Scientist: The surface this antibody Fv covers is mostly helical, with many acidic side chains around a patch of small and medium hydrophobic ones. It belongs to an HPr family phosphocarrier protein from Frigoribacterium.

The target sequence is: MKTLHYAGARLTVTDELAEVLLAASMEFADDDRTFRVPVACRLDGRAEIAQLLLGPGIPLLVVDASDADAAAGDPPGSESAVALVAELMESLAGDDDD

The starting design is: VH: QVQLQESGPGLVKPSETLSLTCTVSRRSHRSIRIHWVRQAPGKGLEWLGVINRYGDSAYNTPFTSRLTISVDTSKNQFSLKLSSVTAADTAVYYCARQRFGFFDHWGQGTLVTVSS VL: EIVLTQSPDFQSVTPKEKVTITCRASQSVSSSVHWYQQKPDQSPKLLIKYSSILSPGIPSRFSGSGSGTDFTLTINSLEAEDAATYYCQQTYNFPWTFGQGTKLEIK

How should I read the comparisons?

Colleague: All structures and binding effects here are computed predictions, with no experimental measurement behind them. H: and L: mark the binder's heavy and light chains, and target residues have no prefix. Numbering runs sequentially along each chain, without an antibody scheme. Each candidate is built on the best design so far, called the reference, and compared with it.

Scientist: What does L:S31->R do, in CDR-L1?

Colleague: It makes a far poorer predicted binder, and the starting design remains the reference. The serine rests against D15 and E16, so a positive charge might seem welcome, yet with arginine the complex has no reliable modelled arrangement. There are no new contacts to inspect, but I would infer that this spot has little room for a long side chain.

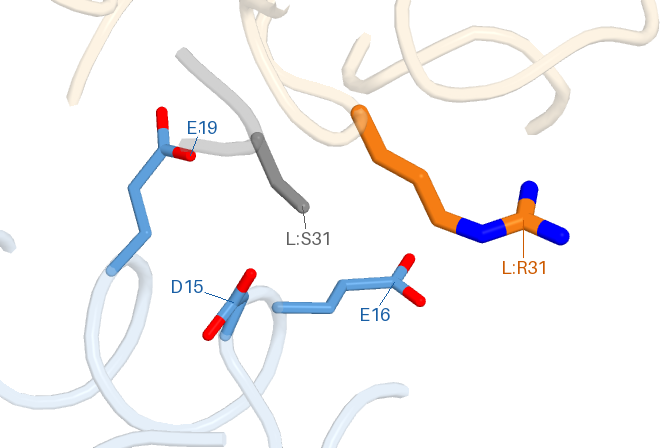
L:S31->R is shown near D15, E16 and E19, with the old side chain in gray, the new one in orange and target residues in blue. Dashes in these pictures mark polar contacts in a single prediction; the discussion ignores those that don't recur across predictions.

Scientist: And next door, L:S32->A?

Colleague: That candidate outperforms the reference in silico and takes its place. Serine hydrogen-bonds to E19, whereas alanine has no hydroxyl and only grazes it. Elsewhere, H:R30 gains a salt bridge with D96, lies against L92 and hydrogen-bonds to its backbone, while H:S31 loses its hydrogen bond to D30. The serine's bond to E19 appears dispensable, and removing it may let the Fv settle more favorably.

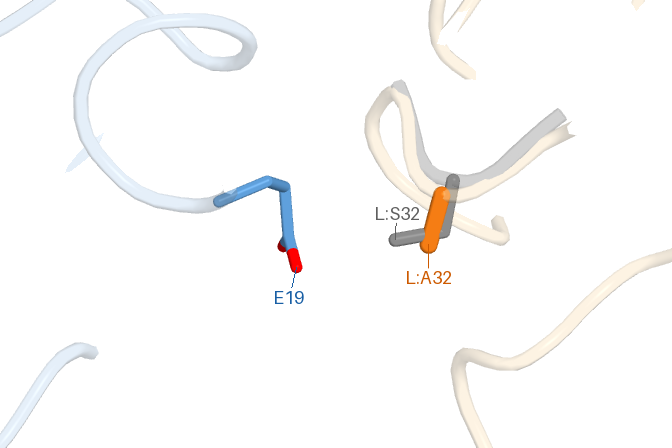
L:S32->A is shown beside target residue E19.

Scientist: What about L:S31->A?

Colleague: It gives a better predicted binder, so the reference now carries both alanines. L:A31 sits against D15 and E16 just as serine does, and H:R99 picks up contact with A93. The local contacts don't explain the gain. Taken with the arginine result, it suggests that a compact side chain matters more here than a complementary charge.

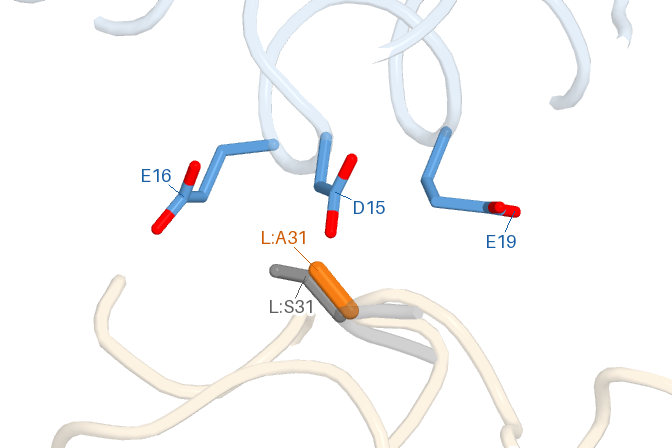
L:S31->A is shown with target residues D15, E16 and E19.

Scientist: In CDR-L3, how does L:Y92->N fare?

Colleague: It underperforms in silico by a wide margin, and tyrosine stays. In the reference, the ring only brushes K2 and E19, but the asparagine candidate cannot be placed on the target with any certainty. Such light contact hardly accounts for so large a loss. The ring might help shape the binder's own loops, though that is conjecture.

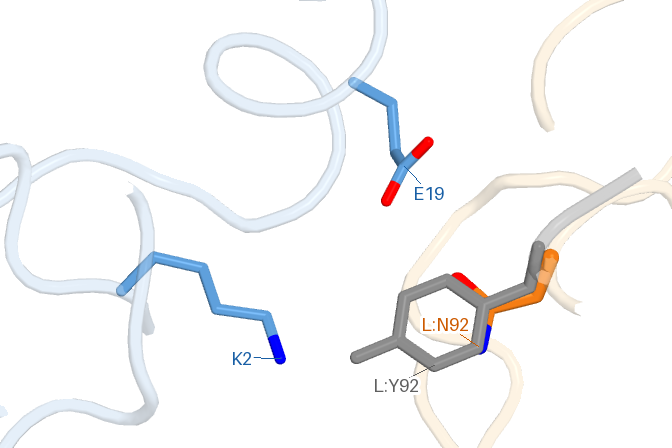
L:Y92->N is shown with target residues K2 and E19.

Scientist: Suppose H:R30->Y in CDR-H1 comes together with H:F100->V in CDR-H3?

Colleague: The pair performs about the same in silico, and neither replacement is kept. H:R30 forms a salt bridge with D31 but lies near the target's positive R33. Tyrosine removes both the attraction and the repulsion, and leans on R33 and L92. H:F100 covers A23, A24, E27, M89 and L92. The smaller valine covers A23, A24, A86 and M89, and retains the backbone hydrogen bond to E27.

The binder also shifts. H:Q98 and the backbone of H:G101 gain hydrogen bonds to E27, and H:S31 gains a backbone hydrogen bond with D31. Meanwhile H:R99 loses its packing and salt bridge with E27, and H:R33 leaves M26. Gains and losses may cancel, but this candidate cannot tell us what either replacement does alone.

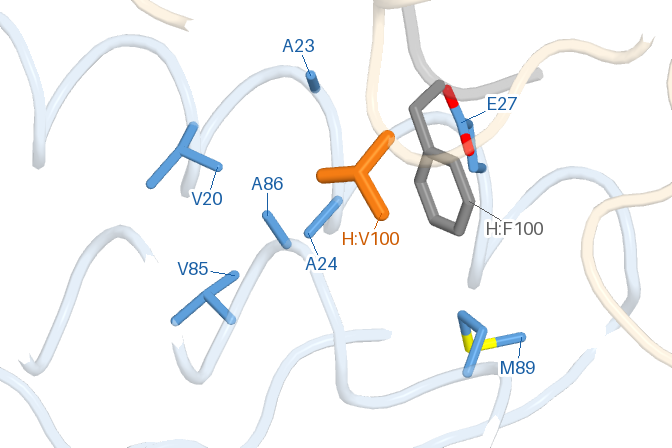
H:F100->V is shown among target residues V20, A23, A24, E27, V85, A86 and M89.

Scientist: What happens with L:Y50->H, in CDR-L2?

Colleague: The result is a poorer predicted binder, so the reference stands. Tyrosine stretches along a helix over E19, V20 and A23, while histidine reaches only V20. H:F102 also loses contact with M89, and H:R99 with A93. A smaller, more polar ring probably covers this partly hydrophobic stretch less well.

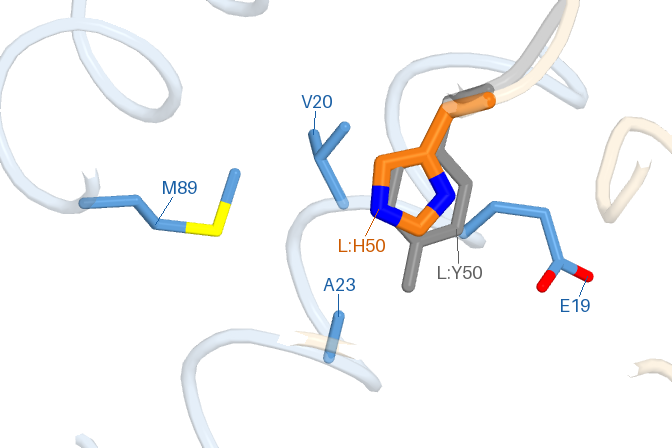
L:Y50->H is shown with target residues E19, V20, A23 and M89.

Scientist: How about L:S30->D in CDR-L1 with L:P56->N in CDR-L2?

Colleague: Together they underperform severely in silico and are dropped. In the reference, L:S30 nestles against E19 and hydrogen-bonds to it, and L:P56 rests on E90. The candidate has no dependable bound geometry. Aspartate would put a negative charge where a hydroxyl meets a carboxylate, making repulsion plausible, although this pair alone doesn't assign the blame.

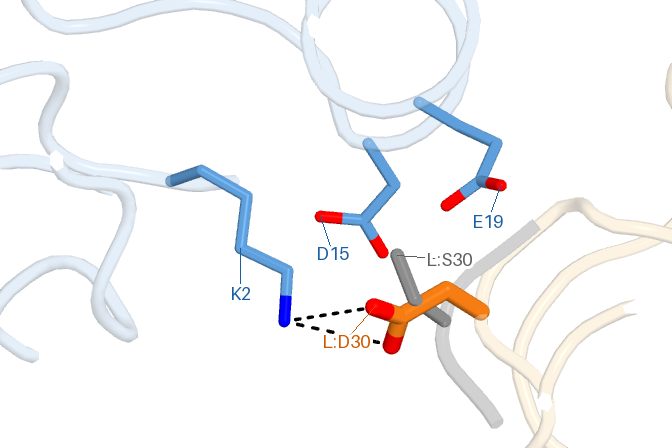
L:S30->D is shown with target residues K2, D15 and E19.

Scientist: And L:Y50->H combined with L:P56->S?

Colleague: That is a poorer predicted binder than the reference, and it is set aside. Histidine again holds V20 while giving up E19 and A23, and serine scarcely reaches E90, where proline packs. The contacts of H:F102 with M89 and H:R99 with A93 disappear again. H:R26 gains a hydrogen bond to the D97 backbone and contact with D98, and H:R30 meets D96, apparently without making up the difference. Since histidine alone also underperforms, there is no need to blame the serine.

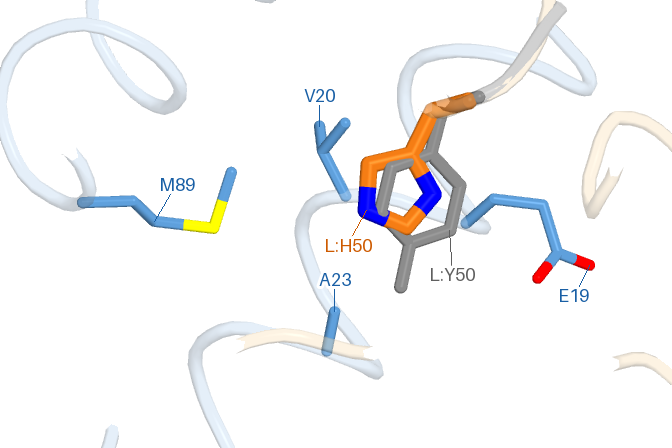
L:Y50->H is shown beside E19, V20, A23 and M89 of the target.

Scientist: What does H:R27->F do in CDR-H1?

Colleague: Predicted binding is essentially unchanged, and arginine stays. It only skims D96 and D98, and phenylalanine finds no lasting contact with the target. H:R99 loses A93 here too, which suggests that this contact is not decisive by itself.

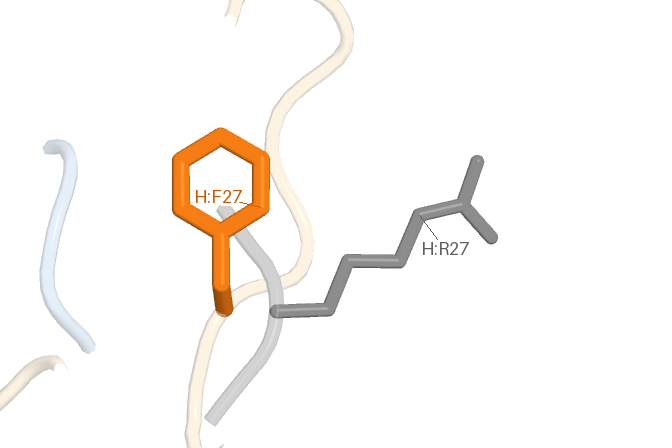
H:R27->F is shown with no target residue close enough to be drawn.

Scientist: What about L:P56->N on its own?

Colleague: It comes out level with the reference in silico and is not carried forward. Asparagine lies against E90 as proline does, so the ring seems unnecessary for that contact. This also points to L:S30->D as the likely source of trouble in the earlier pair.

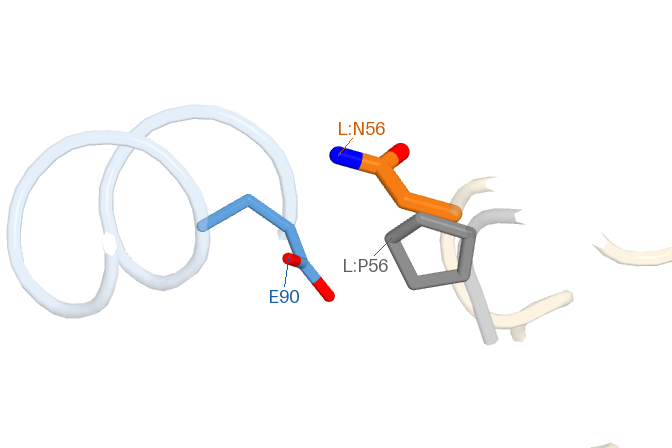
L:P56->N is shown next to target residue E90.

Scientist: How do H:F100->H and L:Y50->P fare together?

Colleague: They make a much poorer predicted binder, and both original residues stay. The phenylalanine and tyrosine each touch A23, and between them cover V20, A24, M89 and L92 as well as E19 and E27. With both replaced, no trustworthy placement emerges. Histidine brings polarity to a hydrophobic patch, while proline removes an aromatic ring and constrains the backbone. Either or both could be responsible.

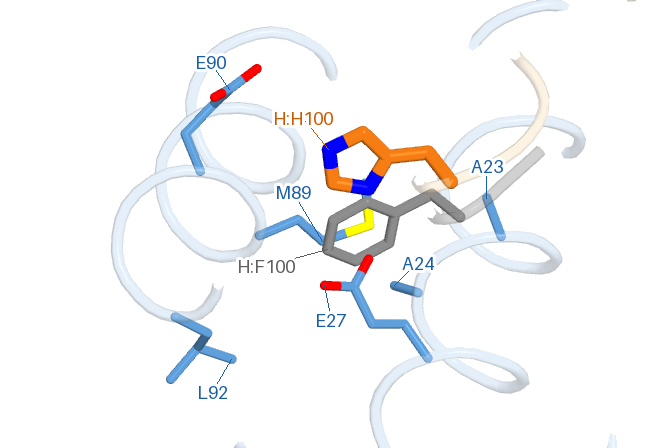
H:F100->H is shown among target residues A23, A24, E27, M89, E90 and L92.

Scientist: And H:F100->V by itself?

Colleague: It underperforms heavily in silico, leaving the reference as it is. Phenylalanine spans from A23, A24 and E27 across to M89 and L92, whereas the valine candidate settles into no convincing complex. Valine is hydrophobic but may be too short to fill that space. It is tolerated alongside H:R30->Y, where the binder shifts, so the cost of losing this ring seems to depend on the rest of the interface.

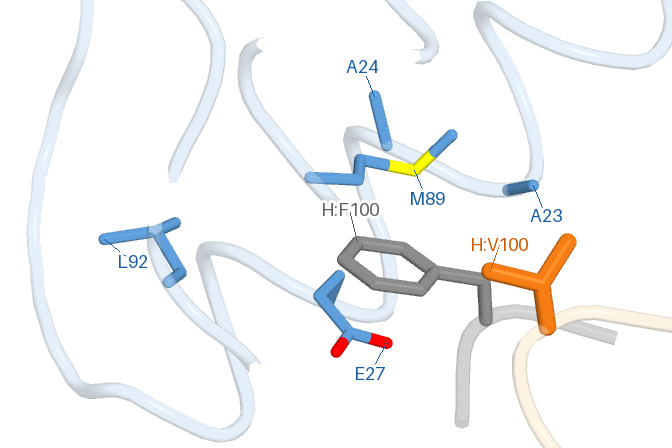
H:F100->V is shown with target residues A23, A24, E27, M89 and L92.

Scientist: What comes of H:Q98->E in CDR-H3 plus L:S52->K in CDR-L2?

Colleague: This candidate outperforms the reference in silico, and both replacements are carried forward. L:S52 hardly reaches E16, while the longer lysine packs against it, bringing positive charge to an acidic area. H:Q98 has only glancing contact with M26, and the glutamate sits near E27, where like charges should repel. H:R33 also loses its packing against M26, and H:R99 against E27 and A93. Lysine is the easier replacement to rationalize, but neither appears alone, so the credit belongs to the pair.

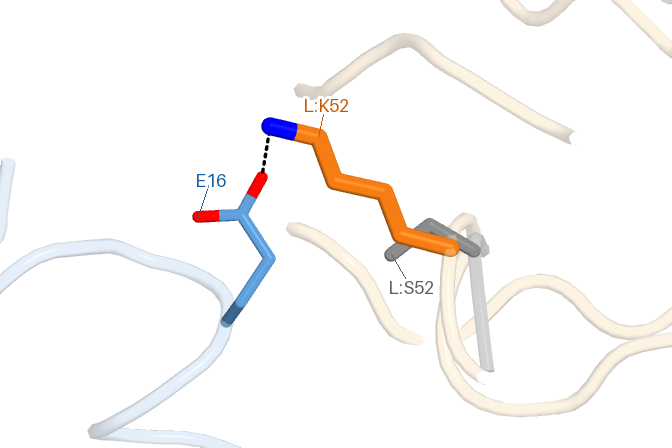
L:S52->K is shown beside target residue E16.

Scientist: What does L:S30->K do?

Colleague: It yields a far poorer predicted binder and is not kept. Serine packs against E19 and hydrogen-bonds to it, and with lysine the bound arrangement becomes uncertain. Candidates with either charge at this position fare badly, so I suspect the site needs serine's small size or its short hydrogen bond.

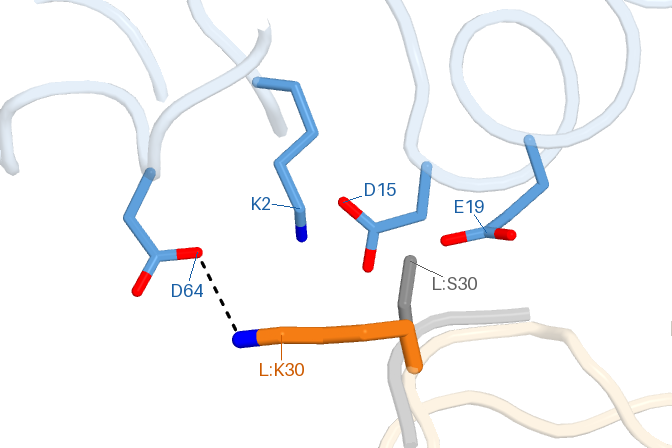
L:S30->K is shown with target residues K2, D15, E19 and D64.

Scientist: And H:R26->G in CDR-H1 with H:Y54->R in CDR-H2?

Colleague: In silico the candidate roughly matches the reference, which is retained. Neither original residue has a persistent target contact in the reference. Glycine makes none either, and the new arginine merely grazes D30. Both positions seem peripheral.

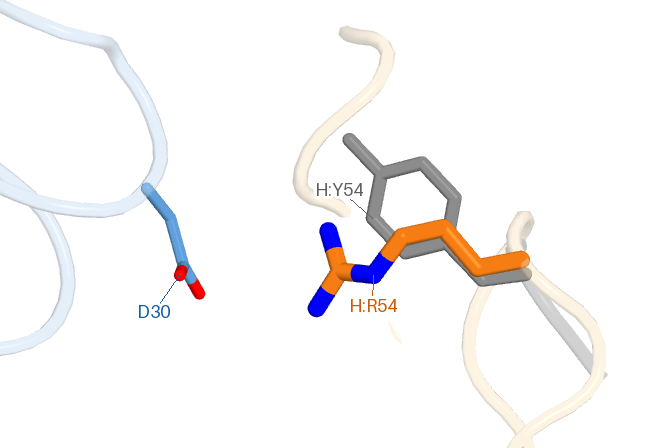
H:Y54->R is shown near target residue D30.

Scientist: Which design is the best overall?

Colleague: The one carrying L:S31->A, L:S32->A, L:S52->K and H:Q98->E. It is a far better predicted binder than the start, and its interface is modelled with confidence.

Its sequence is: VH: QVQLQESGPGLVKPSETLSLTCTVSRRSHRSIRIHWVRQAPGKGLEWLGVINRYGDSAYNTPFTSRLTISVDTSKNQFSLKLSSVTAADTAVYYCARERFGFFDHWGQGTLVTVSS VL: EIVLTQSPDFQSVTPKEKVTITCRASQSVSAAVHWYQQKPDQSPKLLIKYSKILSPGIPSRFSGSGSGTDFTLTINSLEAEDAATYYCQQTYNFPWTFGQGTKLEIK

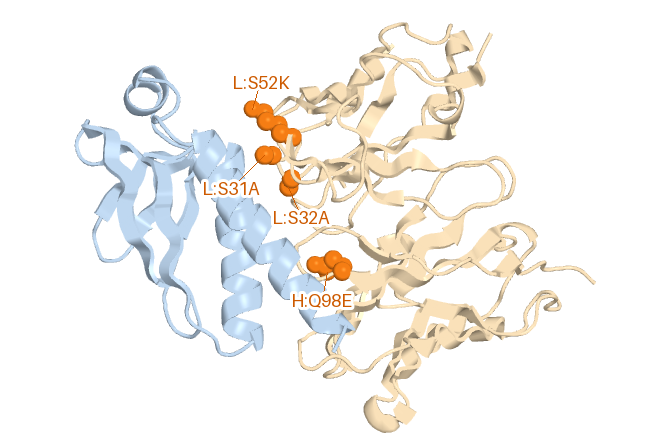
The whole final complex is shown with the target in pale blue, the binder in pale orange and the side chains that differ from the start as orange spheres.

Scientist: So what does this target want from a binder?

Colleague: The predictions favor large aromatic side chains over the hydrophobic patch: H:F100 on A23, A24, M89 and L92, and L:Y50 along E19, V20 and A23. H:F102 on M89 and L:I53 on V82 and A86 extend that cover. Around it, salt bridges join H:R30 to D31, H:R33 to E27 and D30, H:R97 to D96, H:R99 to E27 and D31, and L:K49 to E90, though most of those positions are never varied here.

Near D15, E16 and E19, the predictions prefer small residues, with alanine at L:31 and L:32 and a hydrogen-bonding serine at L:30. They also favor keeping L:Y92, and having L:K52 together with H:E98. They argue against shrinking the aromatic residues at H:100, L:50 or L:92, placing a charge at L:30, or putting arginine at L:31. Even on this acidic surface, added positive charge is expected to help only where the side chain fits and reaches a partner.